The target is a TF-B3 domain-containing protein from Rosoideae, possibly a single domain of it.

Target sequence: MALSKPAFFKVLIDDFTQHLKMPIAFVDKFKGTPPCKCVVTGPNGTNWNVELEENENGLFFRNGWQNFVKGYCLEEGDFLVLYYTGKLRFDATIYDESACEMDLEVSKRTSPADGTSAHVMCGKAVIEDTPTGTTLFRSKYSCFMKTMEIYKFYELTIPKKIVKAEGLMGHKSVNLQDPDMRSQIVNTCVSFDGRLKLTKGWRQCCNKNKISFGDKLVFEFVKPNVIQFHIFRGKNVILQGPNKV

Starting minibinder: SAKKELELMRKNFDKLKRIFKLKSESEVKEFKEELDELERLIKSGKLKDSIEGYQRPDGKFVFKKYR

All structures and changes in binding described here are computed predictions, not measurements.

## Variant 1: F13W+F63R

With the starting design as reference, predicted affinity following F13W+F63R decreases. Binder position 13, in helix 2, has no steady target contact with either ring. F63, in strand 2, packs against the target's F9, and arginine loses that contact, plausibly because a charged side chain suits an aromatic patch less well. Binder E5, Q55 and F61 also lose some packing. The starting design remains the reference.

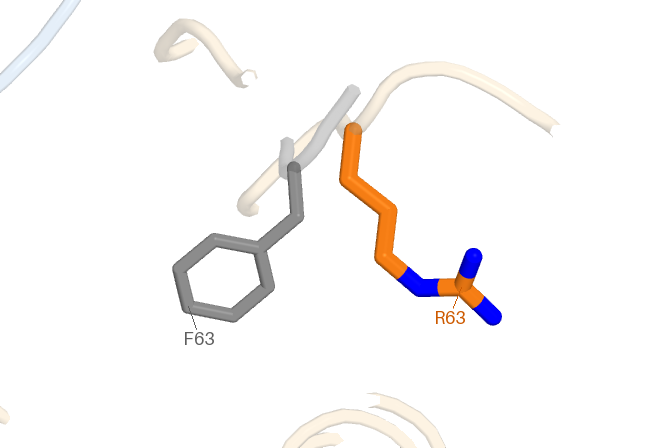
F63R with the old binder laid onto the new pose and no target residue close enough to draw; close-ups show old side chains in gray, new ones in orange and target residues in blue. Dashes in these pictures mark polar contacts in a single prediction; the description keeps to bonds found in a majority of the models.

## Variant 2: G53A+F61W

My expectation is that G53A+F61W strengthens binding. In binder strand 1, A53 keeps glycine's backbone hydrogen bond with target F9 and adds packing against it. In strand 2, W61 covers target A7, F8, F9 and V81, as phenylalanine did. More nonpolar surface on this patch may outweigh the loss of the binder's Q55 and G59 contacts with target S4 and its F63 contact with target F9. Both replacements are carried forward.

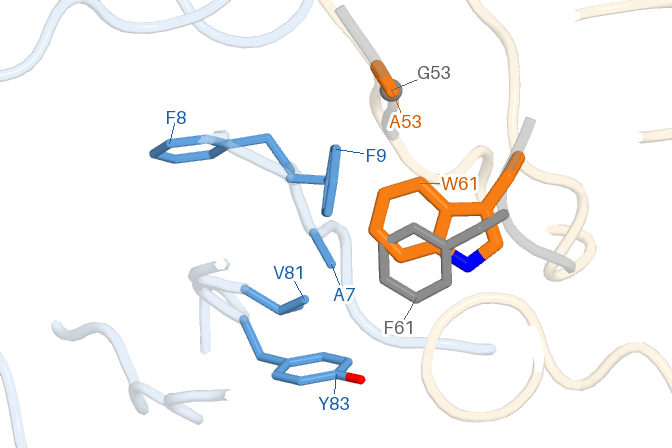
F61W and G53A with target A7, F8, F9, V81 and Y83.

## Variant 3: W61Y

Compared with the reference, W61Y produces looser predicted binding. Tryptophan lies against target A7, F8, F9 and V81, whereas tyrosine holds no steady contact. Since phenylalanine also packs here, the smaller ring is an unlikely explanation on its own; the hydroxyl may be poorly accommodated on this nonpolar surface. W61 stays.

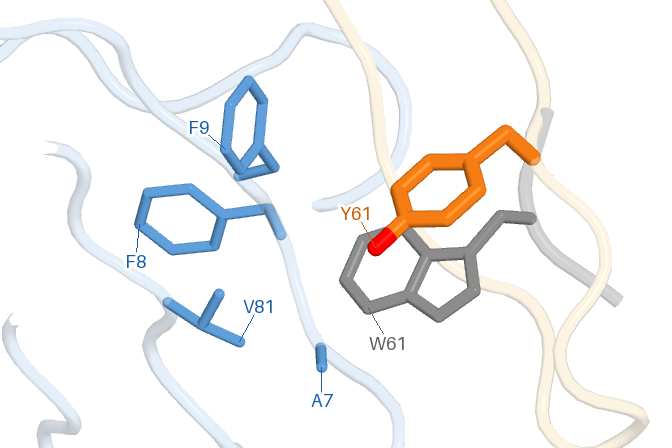
W61Y with target A7, F8, F9 and V81.

## Variant 4: S1L+M9F

Modelled affinity falls after S1L+M9F. At the binder's N-terminus, leucine trades a backbone hydrogen bond to target D14 for packing on target I13. In helix 1, phenylalanine meets the same target residues as methionine, F9 and V11, but neighboring binder L8 loses target G77. Either the missing hydrogen bond or the stiffer side chain could be responsible, and neither replacement is kept.

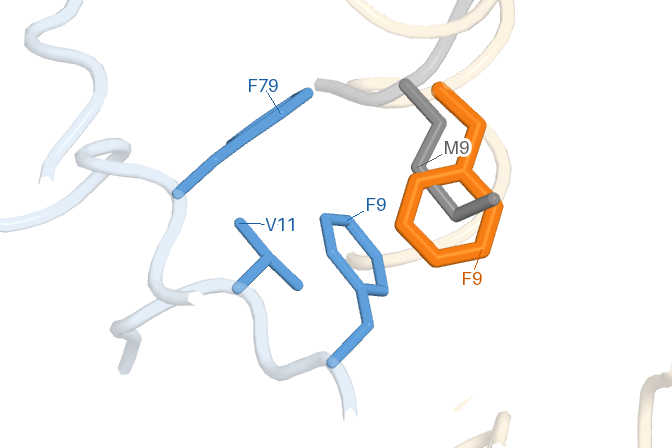
M9F with target F9, V11 and F79.

## Variant 5: R18I+K64D

I expect R18I+K64D to strengthen binding. Position 18, in binder helix 2, only grazes target Y95 before and after. At loop position 64, lysine's packing on target I24 fades to a marginal contact with aspartate. Binder K15 gains packing on target C100, but these small changes do not clearly explain the result. The pair enters the reference.

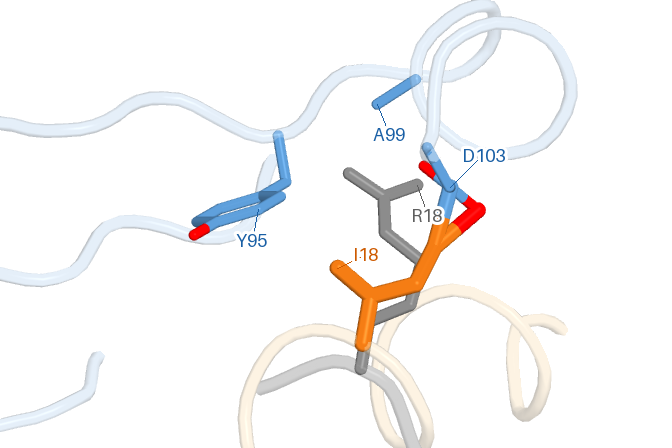
R18I with target Y95, A99 and D103.

## Variant 6: E5W+Q55I

E5W+Q55I gives looser modelled binding than the reference. In binder helix 1, E5 rests on target V11 and I13, while tryptophan reaches only V11. In strand 1, isoleucine keeps the backbone hydrogen bond with target A7 but loses glutamine's packing there. Binder W61 also loses target A7 and V81, and binder K15 loses target C100. Added hydrophobicity seems of little use when the shape fits poorly, and both replacements are dropped.

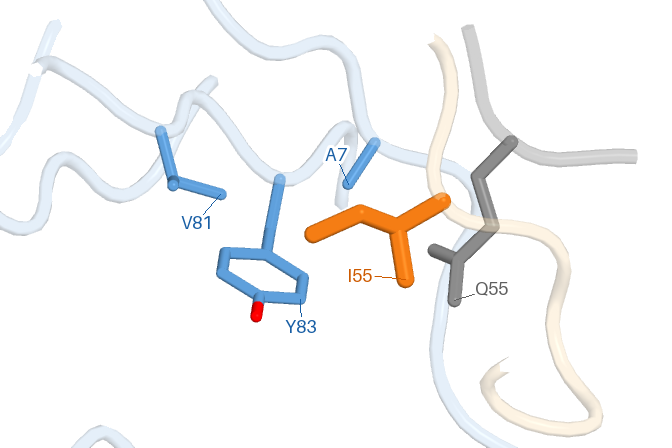
Q55I with target A7, V81 and Y83, the old binder laid onto the new pose.

## Variant 7: K15G+L16R

Predicted affinity decreases sharply following K15G+L16R. In binder helix 2, K15 packs on target F79, Y95, D96 and C100 and hydrogen-bonds to the backbone of G77 and D96, while L16 packs on target F9 and F79. Neither new residue holds a steady contact, and the pose shifts. Glycine removes a side chain and tends to destabilize helices, and arginine brings charge to an aromatic surface, so both may contribute. The reference stands.

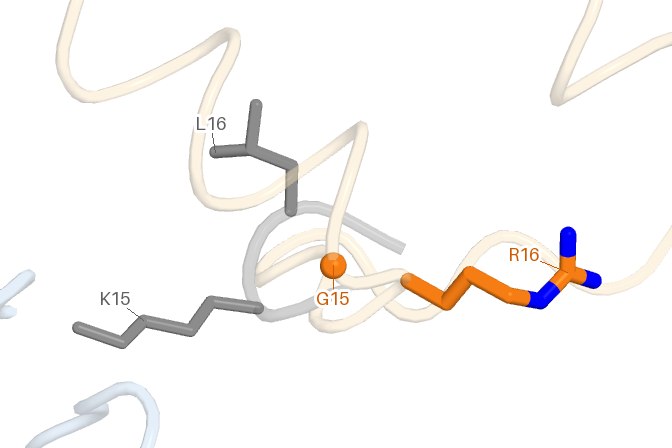
K15G and L16R, the old binder laid onto the new pose, with no target residue close enough to draw.

## Variant 8: L8D+R67A

The prediction is that L8D+R67A weakens binding. L8, in binder helix 1, sits against target V11 and G77; aspartate only brushes these and F79, probably because a short, charged side chain is a poor substitute on a nonpolar surface. At the binder's C-terminus, alanine loses arginine's packing on target I24. Binder K15 also loses target Y95, and binder P57 its backbone hydrogen bond with target S4. The pair is set aside.

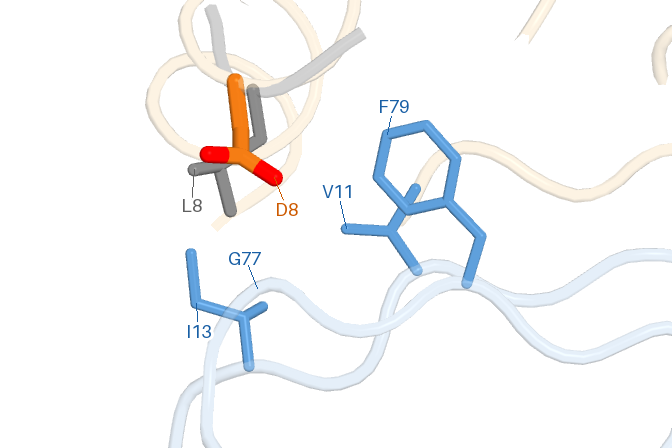
L8D with target V11, I13, G77 and F79.

## Variant 9: K4V+R67W

Against the reference, K4V+R67W produces roughly equivalent predicted binding. Valine in binder helix 1 keeps the packing on target I13 but cannot form lysine's salt bridge with target E76. The terminal tryptophan loses arginine's contact with target I24. Both lost contacts therefore look dispensable, which points tentatively to L8D as the costlier replacement in variant 8. The reference is unchanged.

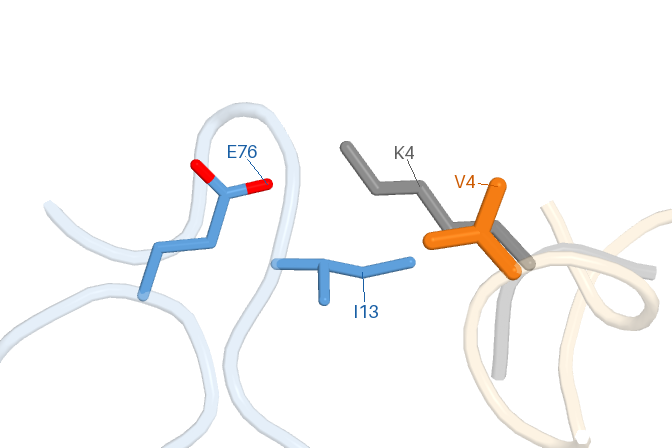
K4V with target I13 and E76.

## Variant 10: L8F+E52K

Computed affinity drops with L8F+E52K. Phenylalanine keeps leucine's contacts with target V11 and G77 and extends to I13 and E76. The binder's loop residue E52 forms a salt bridge with target K21, packs on P23 and hydrogen-bonds to the backbone of I24; lysine does none of this. Binder E5 gains a salt bridge with target K10, while binder K15 loses target Y95. Reversing the charge beside target K21 is a likely cause, though it is not tested alone. Neither replacement is retained.

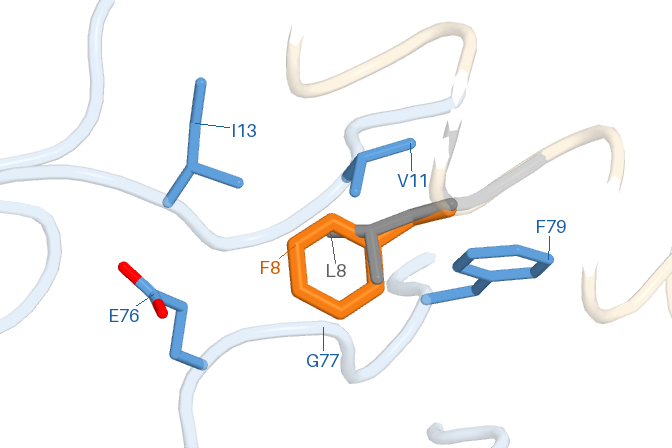
L8F with target V11, I13, E76, G77 and F79, the old binder laid onto the new pose.

## Variant 11: K15H+E52D

I expect K15H+E52D to leave binding about unchanged. Histidine keeps lysine's packing on target F79, Y95 and C100, but loses D96 and the hydrogen bonds to the target backbone. Aspartate still packs on target P23 and forms a salt bridge with target K10 in place of K21, and binder I19 gains target V81. This suggests that packing matters most at binder position 15 and that either acid serves at 52. The reference keeps K15 and E52.

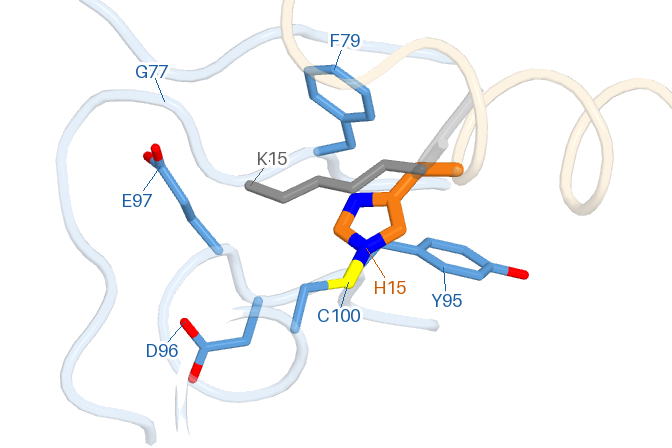
K15H with target G77, F79, Y95, D96, E97 and C100.

## Variant 12: Q55N

Q55N produces tighter predicted binding than the reference. Asparagine keeps the backbone pairing and packing with target A7, and adds packing on target P6 and hydrogen bonds to the backbone of target K5 and A7. The shorter side chain appears to place its amide where the target's main chain can use it, an interaction unavailable to the isoleucine of variant 6. N55 is carried forward.

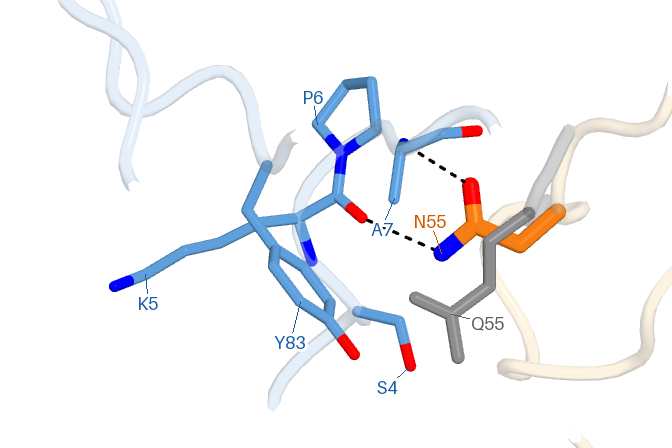
Q55N with target S4, K5, P6, A7 and Y83.

## Variant 13: Y54F

Predicted affinity is about maintained following Y54F. Both rings, in binder strand 1, pack against target F8 and A25, although the pose shifts. The ring appears to supply the interaction, with little contribution from the hydroxyl. Y54 remains in the reference.

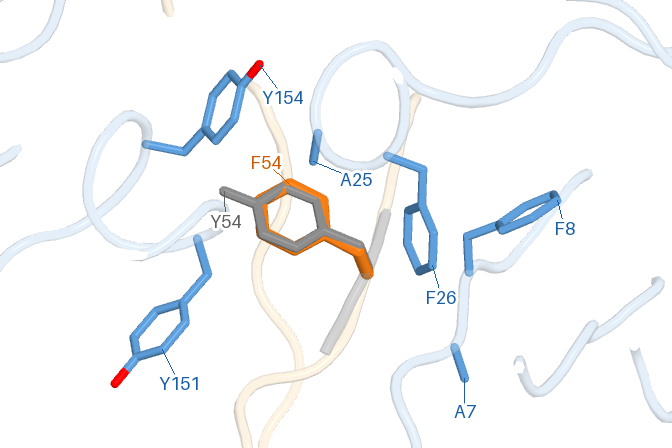
Y54F with target A7, F8, A25, F26, Y151 and Y154, the old binder laid onto the new pose.

## Variant 14: M9I

My expectation is that M9I weakens binding. Methionine spans target F9 and V11, whereas the shorter, branched isoleucine reaches only V11. Binder L8 loses target G77, as it does in the variant containing M9F. A long, flexible side chain may be what lets this part of helix 1 settle against the target, and M9 is kept.

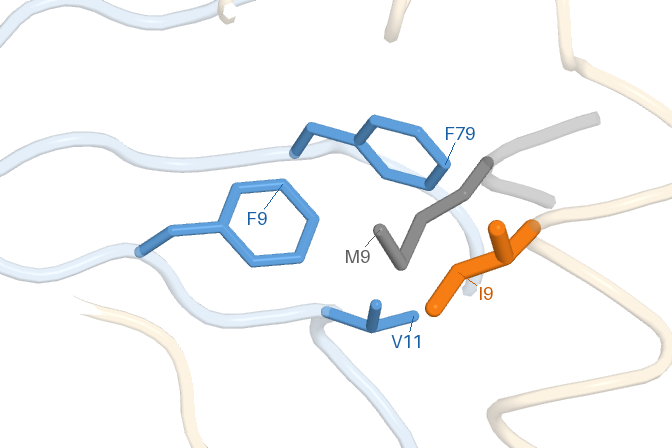
M9I with target F9, V11 and F79.

## Variant 15: W61E

Relative to the reference, W61E produces much looser modelled binding. Glutamate retains none of tryptophan's packing on target A7, F8, F9 and V81. The binder also loses the E52 salt bridge with target K21 and the P57 backbone hydrogen bond with target S4. Together with W61Y, this suggests that a large side chain with little polarity anchors the binder's strands here. W61 is retained.

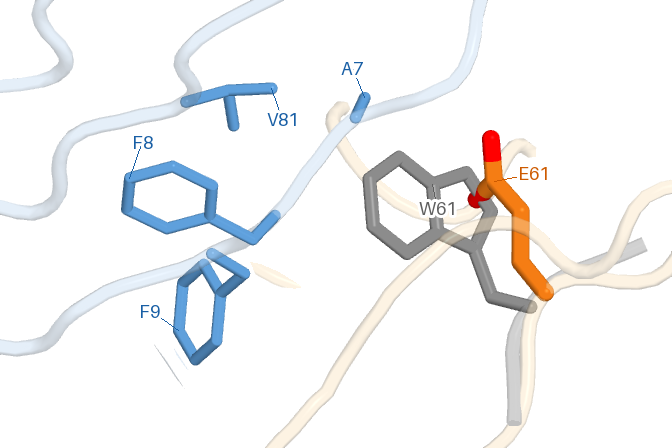
W61E with target A7, F8, F9 and V81.

## Variant 16: E5K+D64S

Modelled affinity decreases after E5K+D64S. Lysine packs on target V11 and I13 just as glutamate does, and serine loses only aspartate's faint contact with target A25. The contacts do not explain the decline. Both replacements remove negative charge, which might matter near target K10 and K21, but that is conjecture. Neither is adopted.

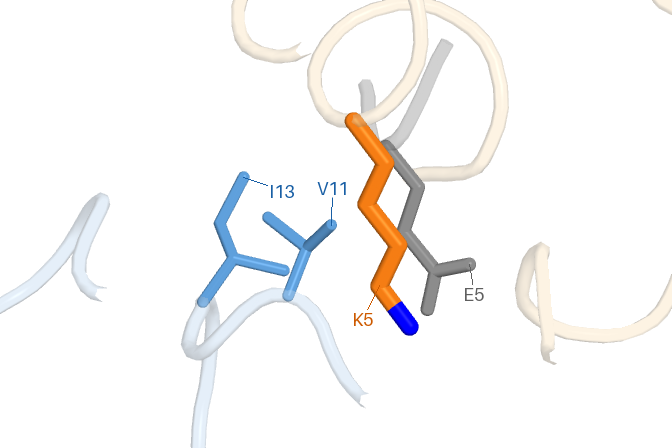
E5K with target V11 and I13.

## Variant 17: K15L+L16M

I expect K15L+L16M to strengthen binding. Leucine preserves lysine's packing on target F79, Y95, D96 and C100 while giving up the hydrogen bond to the D96 backbone. Methionine meets target F9 and F79, as L16 did. With the packing partners unchanged, the gain may come from covering the aromatic surface without partly burying a charge, or from a closer fit at position 16. Both replacements join the reference.

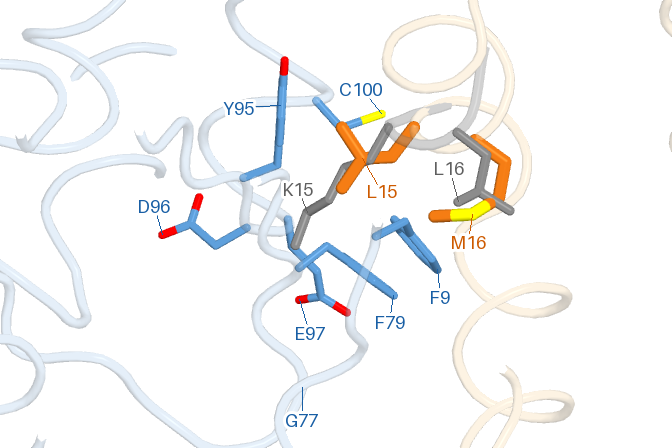
K15L and L16M with target F9, G77, F79, Y95, D96, E97 and C100.

## Variant 18: D14L+G59H

D14L+G59H gives far looser predicted binding than the reference. In binder helix 2, leucine packs on target C100 and L104, which aspartate only skims. In strand 2, histidine loses glycine's slight contact with target S4. The pose shifts: binder A53 loses its hydrogen bond and packing with target F9, and binder Y54 loses target A25, while binder R67 gains a backbone hydrogen bond with target A7. Glycine may be needed for the turn between the binder's strands, though the two replacements cannot be separated. Both are discarded.

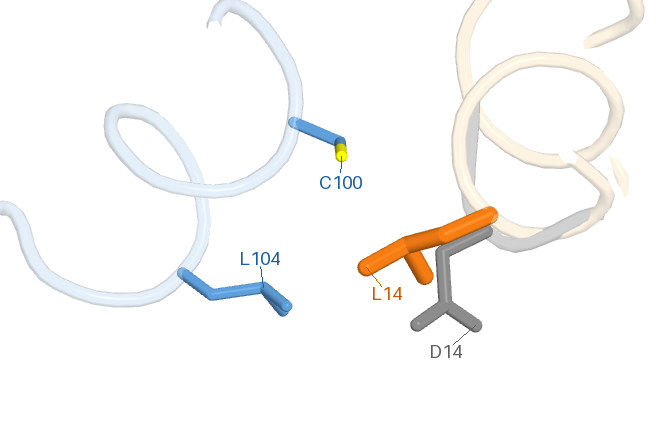
D14L with target C100 and L104.

## What the predictions favor

The best design is variant 17, which carries K15L+L16M+R18I+G53A+Q55N+F61W+K64D. Its predicted binding is far better than that of the starting design, and its interface is modelled with confidence.

Final minibinder: SAKKELELMRKNFDLMKIIFKLKSESEVKEFKEELDELERLIKSGKLKDSIEAYNRPDGKWVFDKYR

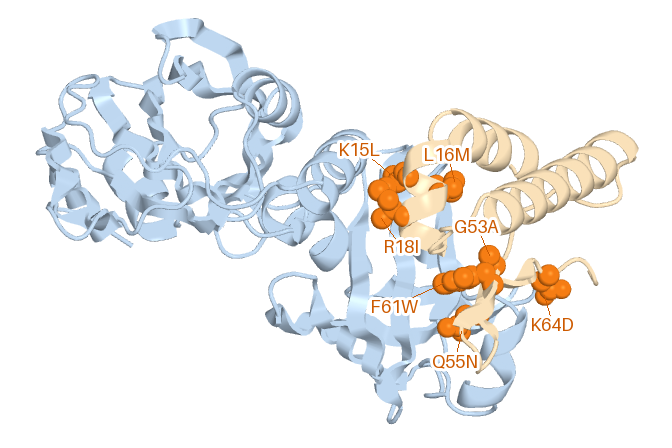
The whole final complex, with the target in pale blue, the binder in pale orange and side chains that differ from the start as orange spheres.

The predictions favor a binder that pairs a strand with the target's A7 to F9 segment and covers the nonpolar surface around target F9, V11, F79, V81 and Y95. On the binder's strands, this means alanine at 53, tyrosine or phenylalanine at 54, asparagine at 55 to bond with the target backbone, and tryptophan at 61. The support for A53 and W61 as improvements is joint, while N55 is tested alone. An acid at binder position 52 suits target K21 or K10.

On the binder's helices, the favored side chains are nonpolar: L8 and M9 over target V11, and L15 and M16, introduced together, over target F79. Binder I19 and F20 extend this surface but are never varied. The binder's K4 salt bridge and R67 packing appear optional.

The predictions argue against tyrosine or glutamate at binder position 61 and isoleucine at 9. Less certainly, because these come from paired replacements, they argue against charge at 8, 16 or 63, glycine at 15, lysine at 52 and replacing G59. Extra hydrophobic contact at the edge is not expected to help if it comes at the cost of the strand pairing.